Target, a Mycobacterium fatty-acid-CoA ligase: MLARMDGVADAAVIGVPDQRLGEVGRAFVVARPGTGLDEASVIAYTREHLANFKTPRSVRFVDVLPRNAAGKVSKPQLRELG

Starting antibody Fv: VH: QVQLQQSGAELVKPGASVKLSCKASGYTGTDPKMYWVKQRPGQGLEWIGEINVKKDKTNFNEKFKSKATLTVDKSSSTAYMQLSSLTSEDSAVYYCTRGRMFAYWGQGTLVTVSA VL: DIQMTQSPASLSVSVGETVTITCRASENILGNVAWYQQKQGKSPQLLVYAAYRLNDGVPSRFSGSGSGTQYSLKINSLQSEDFGSYYCQHKSPKSVTFGGGTKLEIK

The predicted pose of the binder on its target:
């Protein structure tokens, strides 16, 4: 769903540890070149389009999402990015 | 429209210093850094370093740490690179570039170091 | 530091041919490769990012591929405006590395 946001080339959300909530979402976003995205706009978009417990609490802009041989996002490698 | 406008060509003597400018307008991207790249005549691209224009923090290619100084004037949206103790090896075109995938490039500034 | 070894250094080809330029990283870079075109006297322009994603406005005859340490840029059916120099690039939080470049010349 986040990959459909204007200016987003690719995206993934993973769970990360949080002392207060146990686990929260973190979005990793590849922005299309030349687009004006920021963390606030990404979070606002997800609040409009996802259930609240799926809304990420933080955003990391990255150059690439690592993927395995099957084409799926590699969550272990993604956690190392962020 | 994002534009990176660089200062004009420089002809300088060995041992001198030069200060190059790069004025950014219209940039709203996710990467807060301005990057600097060197290209000697007929040769490839070489990263010099970068400055986070919000935090005023720099990071350099080790090769250029003692050669280049990067600063920014936030009020004018202008980044500067000073090159010191110039030699003929410093004769090159210098680019500023911005955006996570270097989406925006200045037009380049030619520096010629000649006795 | 990660090294990017680009080959060939130069290539003499005719319009209509298919060209492949390669870039080898000294370690796995997880697809974080960009490709740039530089025409003589001009600034570099982004062609491909994230190994295979075309930048807006880039003709579909360009394509990027690869994984791990091996990456390629392919130009199908070369056009006269495609002559110039090509560079691969890897960017990490600490450094930026360009390949040595490939000069694409008319045969």
């Amino acid at each position: 769903m986040l990959a459909r946001m204007d200016g987003v080339a690719d995206a993934a959300v993973i769970g990360v540890p949080d002392q207060r909530l146990g686990e929260v979402g973190r979005a990793f976003v590849v922005a299309r070149p030349g687009t004006g995205l920021d963390e606030a706009s990404v979070i606002a978009y997800t609040r409009e389009h996802l259930a609240n417990f799926k809304t990420p609490r933080s955003v990391r802009f990255v150059d690439v999402l690592p993927r395995n041989a099957a084409g799926k996002v590699s969550k272990p490698q993604l956690r190392e990015l962020g | 429209q994002v534009q990176l406008q660089q200062s004009g060509a420089e002809l300088v003597k060995p041992g001198a210093s030069v200060k190059l400018s790069c004025k950014a307008s219209g940039y709203t991207g996710t990467d807060p850094k301005m990057y600097w790249v060197k290209q000697r005549p007929g040769q490839g691209l070489e990263w010099i370093g970068e400055i986070n224009v919000k935090k005023d923090k720099t990071n350099f290619n080790e090769k250029f740490k003692s050669k280049a100084t990067l600063t920014v004037d936030k009020s004018s949206s202008t980044a500067y690179m000073q090159l010191s103790s110039l030699t003929s090896e410093d004769s090159a075109v210098y680019y500023c570039t911005r955006g996570r995938m270097f989406a925006y490039w200045g037009q380049g500034t030619l520096v010629t170091v000649s006795a | 530091d990660i090294q990017m070894t680009q080959s060939p250094a130069s290539l003499s080809v005719s319009v209509g041919e298919t060209v492949t330029i390669t870039c080898r990283a000294s370690e796995n870079i997880l697809g974080n490769v960009a490709w740039y075109q530089q025409k003589q006297g001009k600034s570099p322009q982004l062609l491909v990012y994230a190994a295979y994603r075309l930048n807006d406005g880039v003709p579909s005859r360009f394509s990027g591929s690869g994984s791990g340490t091996q990456y390629s840029l392919k130009i199908n059916s070369l056009q006269s405006e495609d002559f110039g120099s090509y560079y691969c690039q890897h960017k990490s939080p600490k450094s930026v590395t360009f390949g040595g470049g490939t000069k694409l010349e008319i045969k």

The site is mostly loop, centered on target Val30–Leu37 and Phe61–Ala69, with Ala9, Asp10, Ser74 and Gln77 also contributing. Binder residues are prefixed HC (heavy chain) or LC (light chain), and unprefixed residues belong to the target. Numbering is sequential along each chain. All structures and binding outcomes here are computer predictions, not measurements. Each variant is built on and compared with the baseline, the best design so far.

HC Gly29→Glu + LC Leu30→Ile gives a predicted gain and becomes the baseline. HC Gly29 only grazes Thr35, whereas the glutamate rests against Gly34 and Thr35 and hydrogen-bonds to the Gly34 backbone. LC Ile30 turns glancing contacts with Val64 and Pro66 into nonpolar packing. Either swap could be responsible.

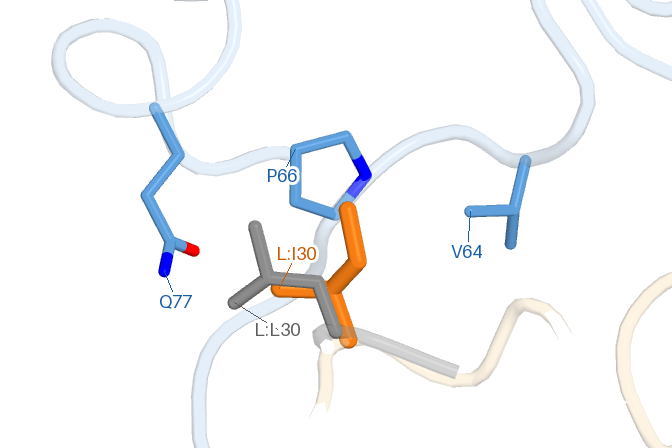
LC Leu30→Ile, with the old side chain gray, the new one orange, and target Val64, Pro66 and Gln77 blue. These views use one predicted model apiece and draw its polar contacts as dashes; only those that persist from model to model count as bonds in the text.

HC Thr30→Pro + LC Ile30→Ala + LC Asn32→His leaves computed binding about level, and the baseline stands. The proline adds contact with Leu37, the smaller alanine gives up Pro66 and most contact with Val64, and the histidine stays against Val64. These changes may offset one another.

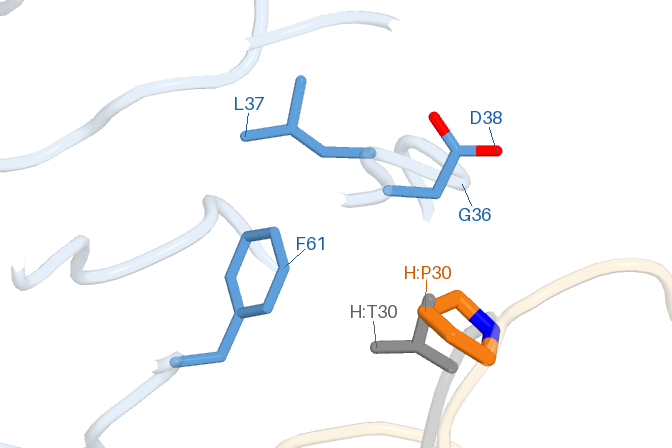
HC Thr30→Pro beside Leu37, Asp38 and Phe61.

With HC Arg100→Lys + LC Gly31→Lys + LC Tyr52→His, computed binding goes down sharply. HC Arg100 lies along Phe61–Asp63, hydrogen-bonding to the Phe61 backbone and forming a salt bridge with Asp63. Lysine keeps only the packing against Phe61, suggesting that charge alone cannot replace the broad guanidinium group. Neither LC swap adds a contact.

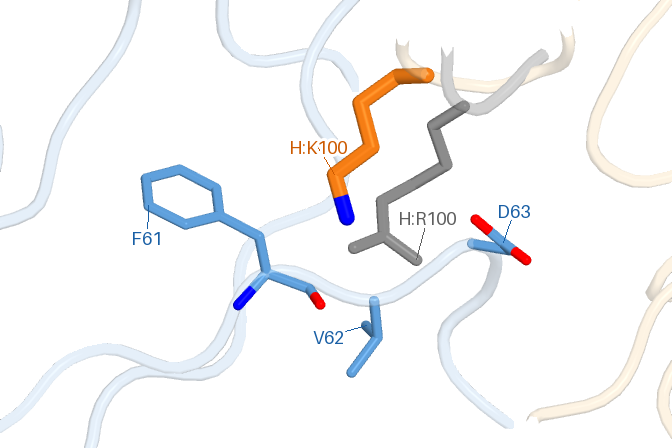
HC Arg100→Lys with Phe61, Val62 and Asp63.

LC Tyr49→Ile + LC Ala50→Arg is a large predicted loss. In the baseline, the tyrosine spans Ala9, Val30 and Pro33, and the alanine sits against Val64. The variant cannot be placed reliably, so lost ring packing and crowding by arginine are only possible explanations.

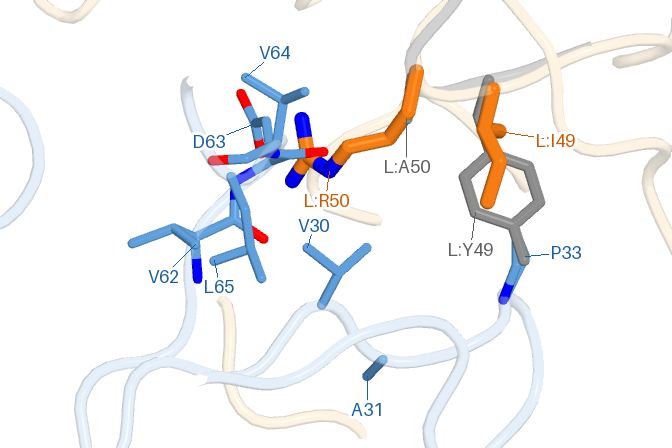
LC Tyr49→Ile + LC Ala50→Arg overlaid on the baseline pose, near Val30, Pro33 and Val64.

HC Arg100→Leu + LC Gly31→Ser + LC Asp56→Leu is predicted to bind far more weakly. The uncharged leucines remove the salt bridges from HC Arg100 to Asp63 and from LC Asp56 to Arg32, probably the main cost. The serine, like glycine, only brushes Val64.

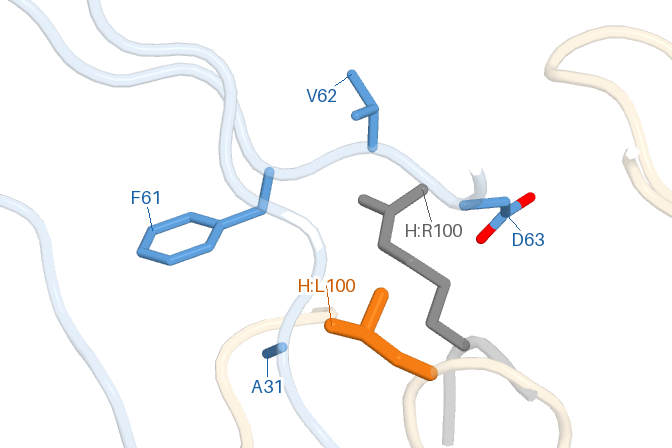
HC Arg100→Leu with Ala31, Phe61 and Asp63.

HC Thr28→Val + HC Tyr104→Phe + LC Tyr49→Ile is computed to be unfavorable. Isoleucine retains Pro33 but loses the tyrosine's reach to Ala9 and Val30, which may outweigh the closer fit of HC Phe104 against Gly34. HC Val28 stays peripheral.

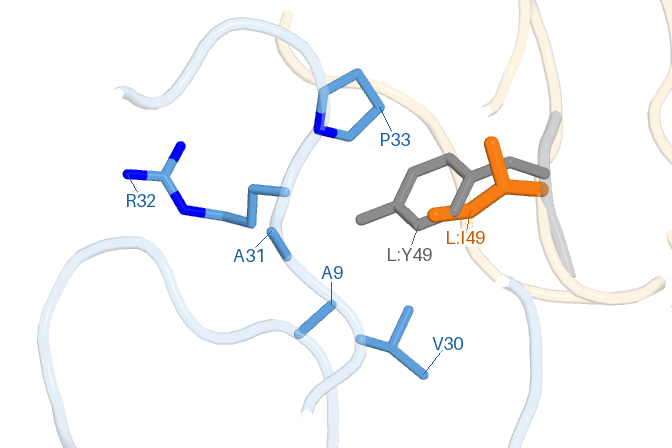
LC Tyr49→Ile among Ala9, Val30 and Pro33.

For HC Arg100→Ser + LC Asn32→Lys, the predicted loss is large. The short, neutral serine scarcely reaches Asp63 and loses both the salt bridge and the backbone hydrogen bond. LC Lys32 still meets Val64, but LC Ile30 loses Pro66 and LC Ala50 loses Val64.

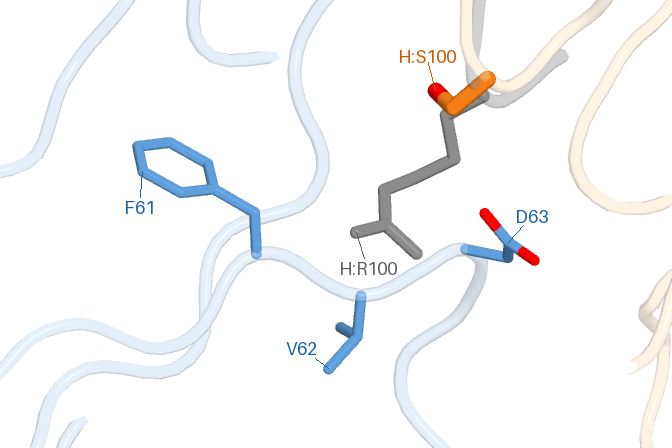
HC Arg100→Ser facing Phe61, Val62 and Asp63.

HC Met101→Leu + LC Gly31→Phe lowers computed binding. Leucine preserves the methionine's contacts with Pro33 and Asp63. The phenylalanine merely skims Val64 and Arg67, while neighboring LC Ile30 trades Val64 and Pro66 for Gln77, so the added bulk may disturb this binder loop.

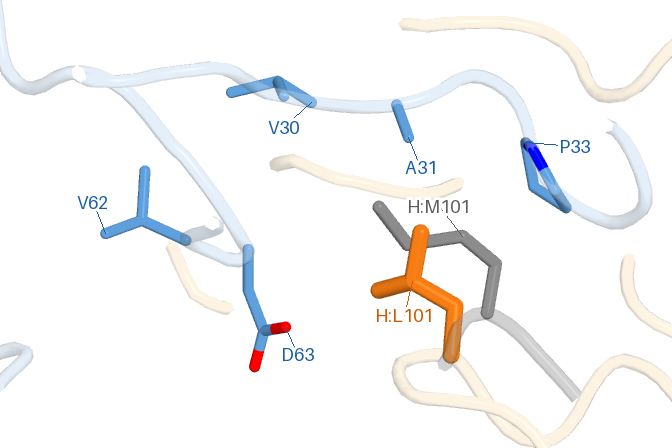
HC Met101→Leu near Pro33 and Asp63.

LC Gly31→Val + LC Ala50→Asp is computed to be strongly unfavorable. No dependable bound structure emerges. LC Ala50 touches Val64 in the baseline, and a carboxylate there might be poorly solvated or repelled by nearby Asp63.

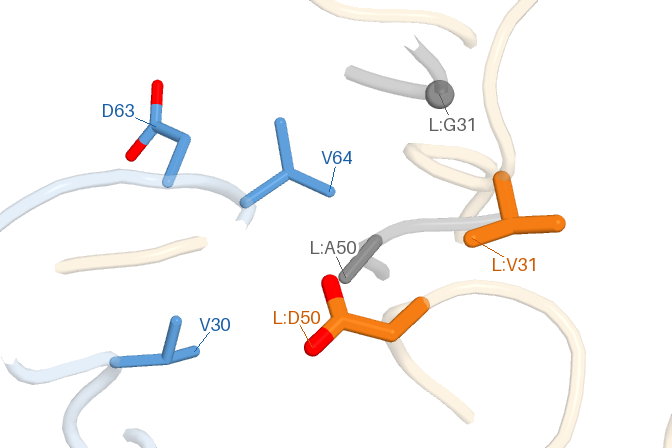
LC Gly31→Val + LC Ala50→Asp with Val30, Asp63 and Val64.

Computed binding for LC Gly31→Phe + LC Asp56→Tyr falls steeply. The phenylalanine again makes only glancing contacts, and the tyrosine gives up the Arg32 salt bridge without finding another partner. The drop exceeds that of the earlier LC Phe31 variant, which points to the bridge without isolating it.

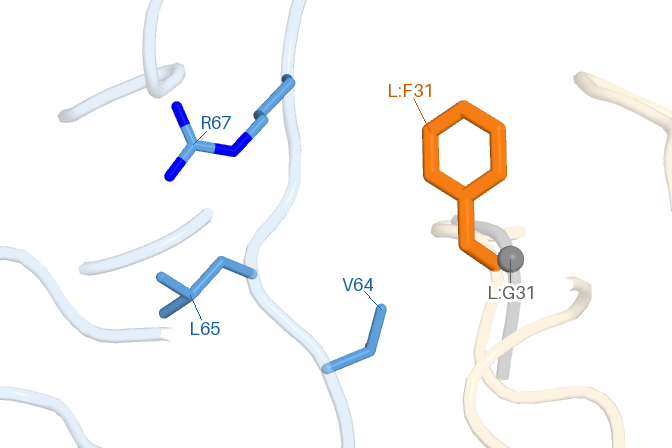
LC Gly31→Phe beside Val64, Leu65 and Arg67.

HC Ala103→Lys + LC Ile30→Trp + LC Tyr52→Lys is predicted to bind more tightly, and all three swaps enter the baseline. Where isoleucine covers Val64 and Pro66, the larger indole spreads over Pro66, Arg67, Ser74 and Gln77 and hydrogen-bonds to Gln77. HC Lys103 extends the alanine's faint Pro33 contact into packing against Pro33 and Gly34, while LC position 52 has no steady partner before or after. The added surface plausibly outweighs a shift of HC Arg100, which gains Ala31 but loses its Phe61 hydrogen bond and its packing with Val62 and Asp63.

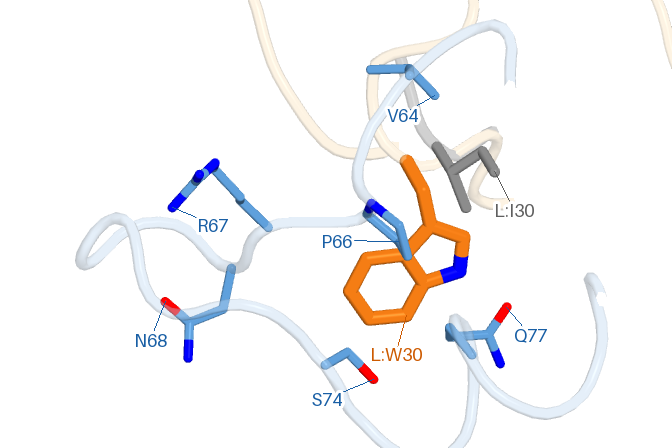
LC Ile30→Trp among Pro66, Arg67, Ser74 and Gln77.

HC Arg100→Leu + LC Trp30→Leu + LC Arg53→Tyr brings a large predicted loss. HC Leu100 loses Phe61, and LC Leu30 reaches only Gln77, without a hydrogen bond. LC Tyr53 stays against Ala9 and Asp10, exchanging the Asp10 salt bridge and Ala9 backbone bond for a hydrogen bond to Asp10. Any of these could contribute.

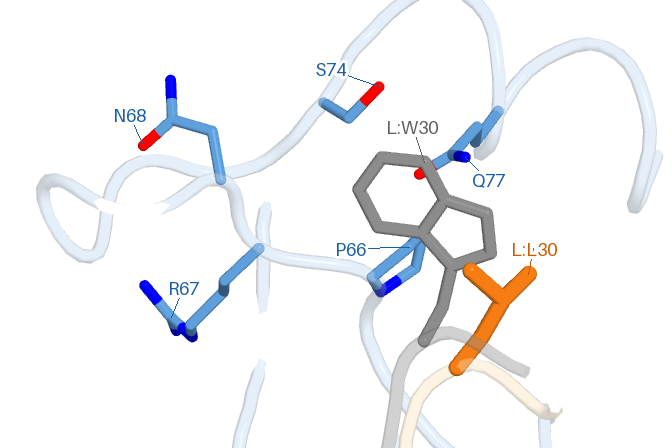
LC Trp30→Leu with Pro66, Arg67, Ser74 and Gln77.

With HC Met101→Ala + LC Tyr49→Leu, the Fv is predicted to bind much more weakly. Both original side chains lean on Pro33, with the methionine also meeting Asp63 and the tyrosine Ala9. Shrinking them may leave the proline poorly enclosed, although the variant's placement is too uncertain to confirm this.

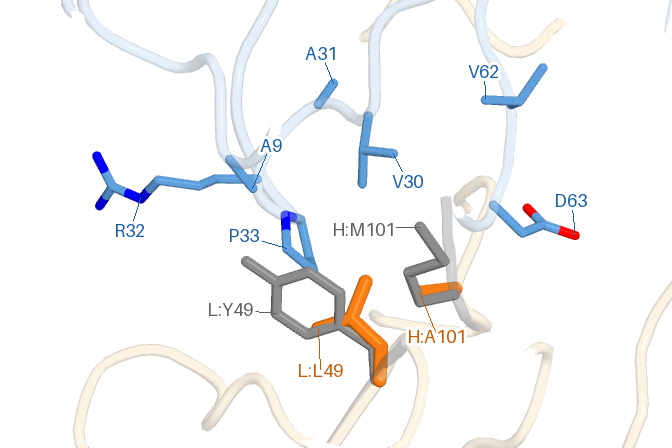
HC Met101→Ala + LC Tyr49→Leu overlaid on the baseline pose, near Ala9, Pro33 and Asp63.

HC Lys103→Gln + LC Arg53→Phe is computed to be favorable and becomes the baseline. Glutamine keeps Pro33 but releases Gly34. Phenylalanine lies against Ala9 and Asp10 without the arginine's hydrogen bond or salt bridge. These local contacts do not explain the gain. It may arise elsewhere, as HC Arg100 recovers Val62 and its Phe61 backbone bond, and HC Thr30 moves from Leu37 to Phe61.

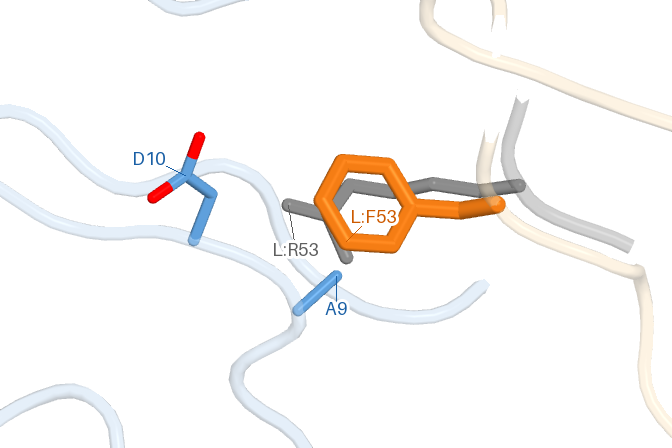
LC Arg53→Phe beside Ala9 and Asp10.

HC Glu29→Gly + LC Trp30→Leu sends computed binding down. Glycine forfeits the Gly34 hydrogen bond and packing, and leucine again shrinks the tryptophan's footprint to Gln77. Their separate costs are unresolved.

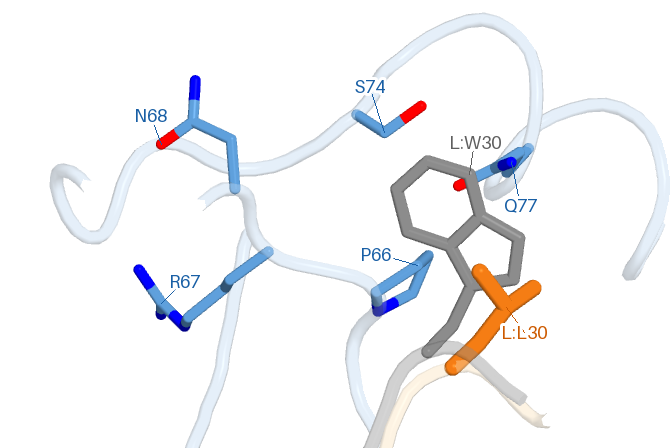
LC Trp30→Leu near Pro66, Arg67, Ser74 and Gln77.

HC Thr30→Ile + HC Arg100→Leu + HC Tyr104→Phe is a predicted loss. Here leucine does rest against Val62 and Asp63, but it supplies neither the salt bridge nor the Phe61 hydrogen bond. The other swaps leave their contacts unchanged, making the missing arginine the likeliest cause.

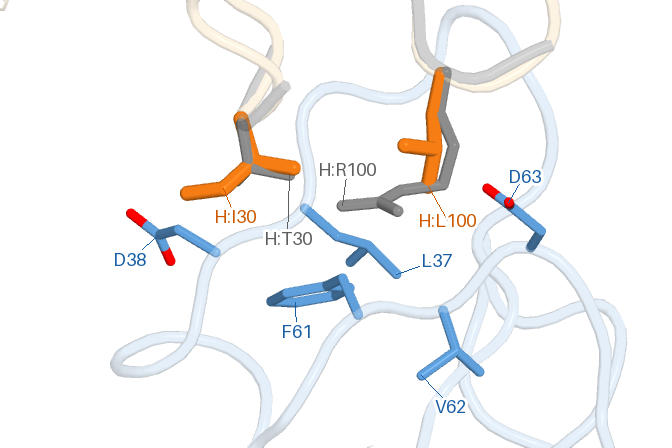
HC Thr30→Ile + HC Arg100→Leu with Leu37, Phe61, Val62 and Asp63.

With HC Arg100→Glu + LC Asn55→Lys, computed binding goes far down. The glutamate puts negative charge next to Asp63, likely turning attraction into repulsion, and no longer meets Phe61 or Val62. The lysine loses the asparagine's slight contact with Pro33.

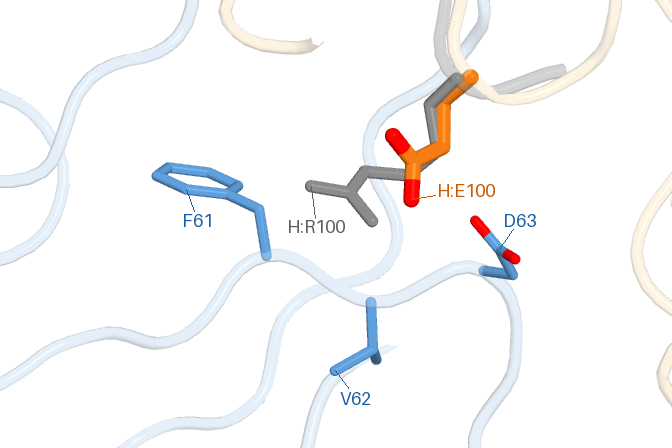
HC Arg100→Glu facing Phe61, Val62 and Asp63.

HC Thr30→Met + HC Arg100→Phe is predicted to bind more weakly. Methionine keeps Phe61 and adds Asp38, but the new ring meets only Phe61, and LC Asn32 loses its packing with Asp63. Aromatic contact apparently does not make up for the arginine's polar bonds.

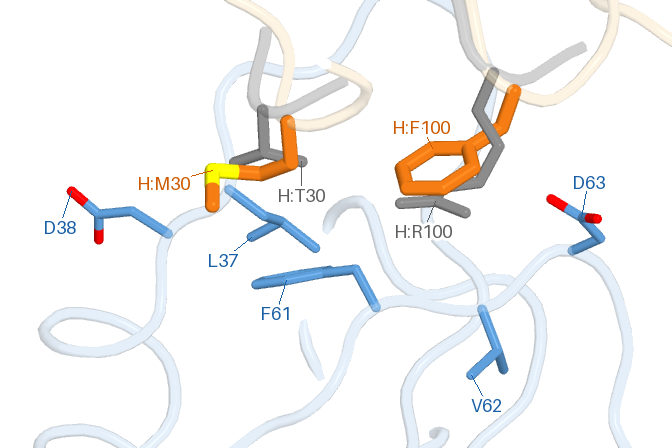
HC Thr30→Met + HC Arg100→Phe near Asp38, Phe61 and Asp63.

The best design overall carries HC Gly29→Glu + HC Ala103→Gln + LC Leu30→Trp + LC Tyr52→Lys + LC Arg53→Phe. It is predicted to bind far more tightly than the starting Fv, with a confidently modelled interface.

Final sequence: VH: QVQLQQSGAELVKPGASVKLSCKASGYTETDPKMYWVKQRPGQGLEWIGEINVKKDKTNFNEKFKSKATLTVDKSSSTAYMQLSSLTSEDSAVYYCTRGRMFQYWGQGTLVTVSA VL: DIQMTQSPASLSVSVGETVTITCRASENIWGNVAWYQQKQGKSPQLLVYAAKFLNDGVPSRFSGSGSGTQYSLKINSLQSEDFGSYYCQHKSPKSVTFGGGTKLEIK

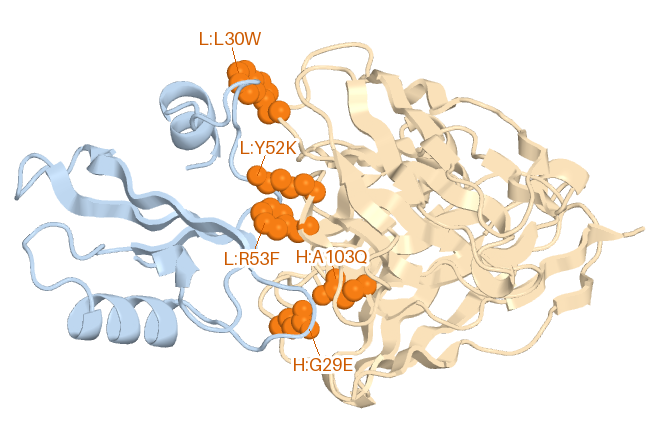
The final complex, with the target pale blue, the binder pale orange, and side chains that differ from the start as orange spheres.

The predictions favor a binder that pairs with the target's charges and encloses Pro33. Arginine at HC position 100 engages Asp63 and the Phe61 backbone, and every variant replacing it is a predicted loss, though always alongside other swaps. LC Lys91 also pairs with Asp63, and LC Asp56 supplies the acid for Arg32. Around Pro33, the favored arrangement combines aromatic LC Tyr49 with nonpolar HC Met101 and LC Leu46, plus HC Gln103.

At the edges, the predictions favor a large, hydrogen-bonding aromatic at LC position 30 for Pro66, Arg67, Ser74 and Gln77, and glutamate at HC position 29 for the Gly34 backbone. LC position 53 can cover Ala9 and Asp10 with an uncharged ring. They disfavor an acid facing Asp63, loss of the Arg32 salt bridge, aliphatic replacements for LC Tyr49, charge in place of LC Ala50 and added bulk at LC Gly31, although each of these preferences is inferred from combined swaps.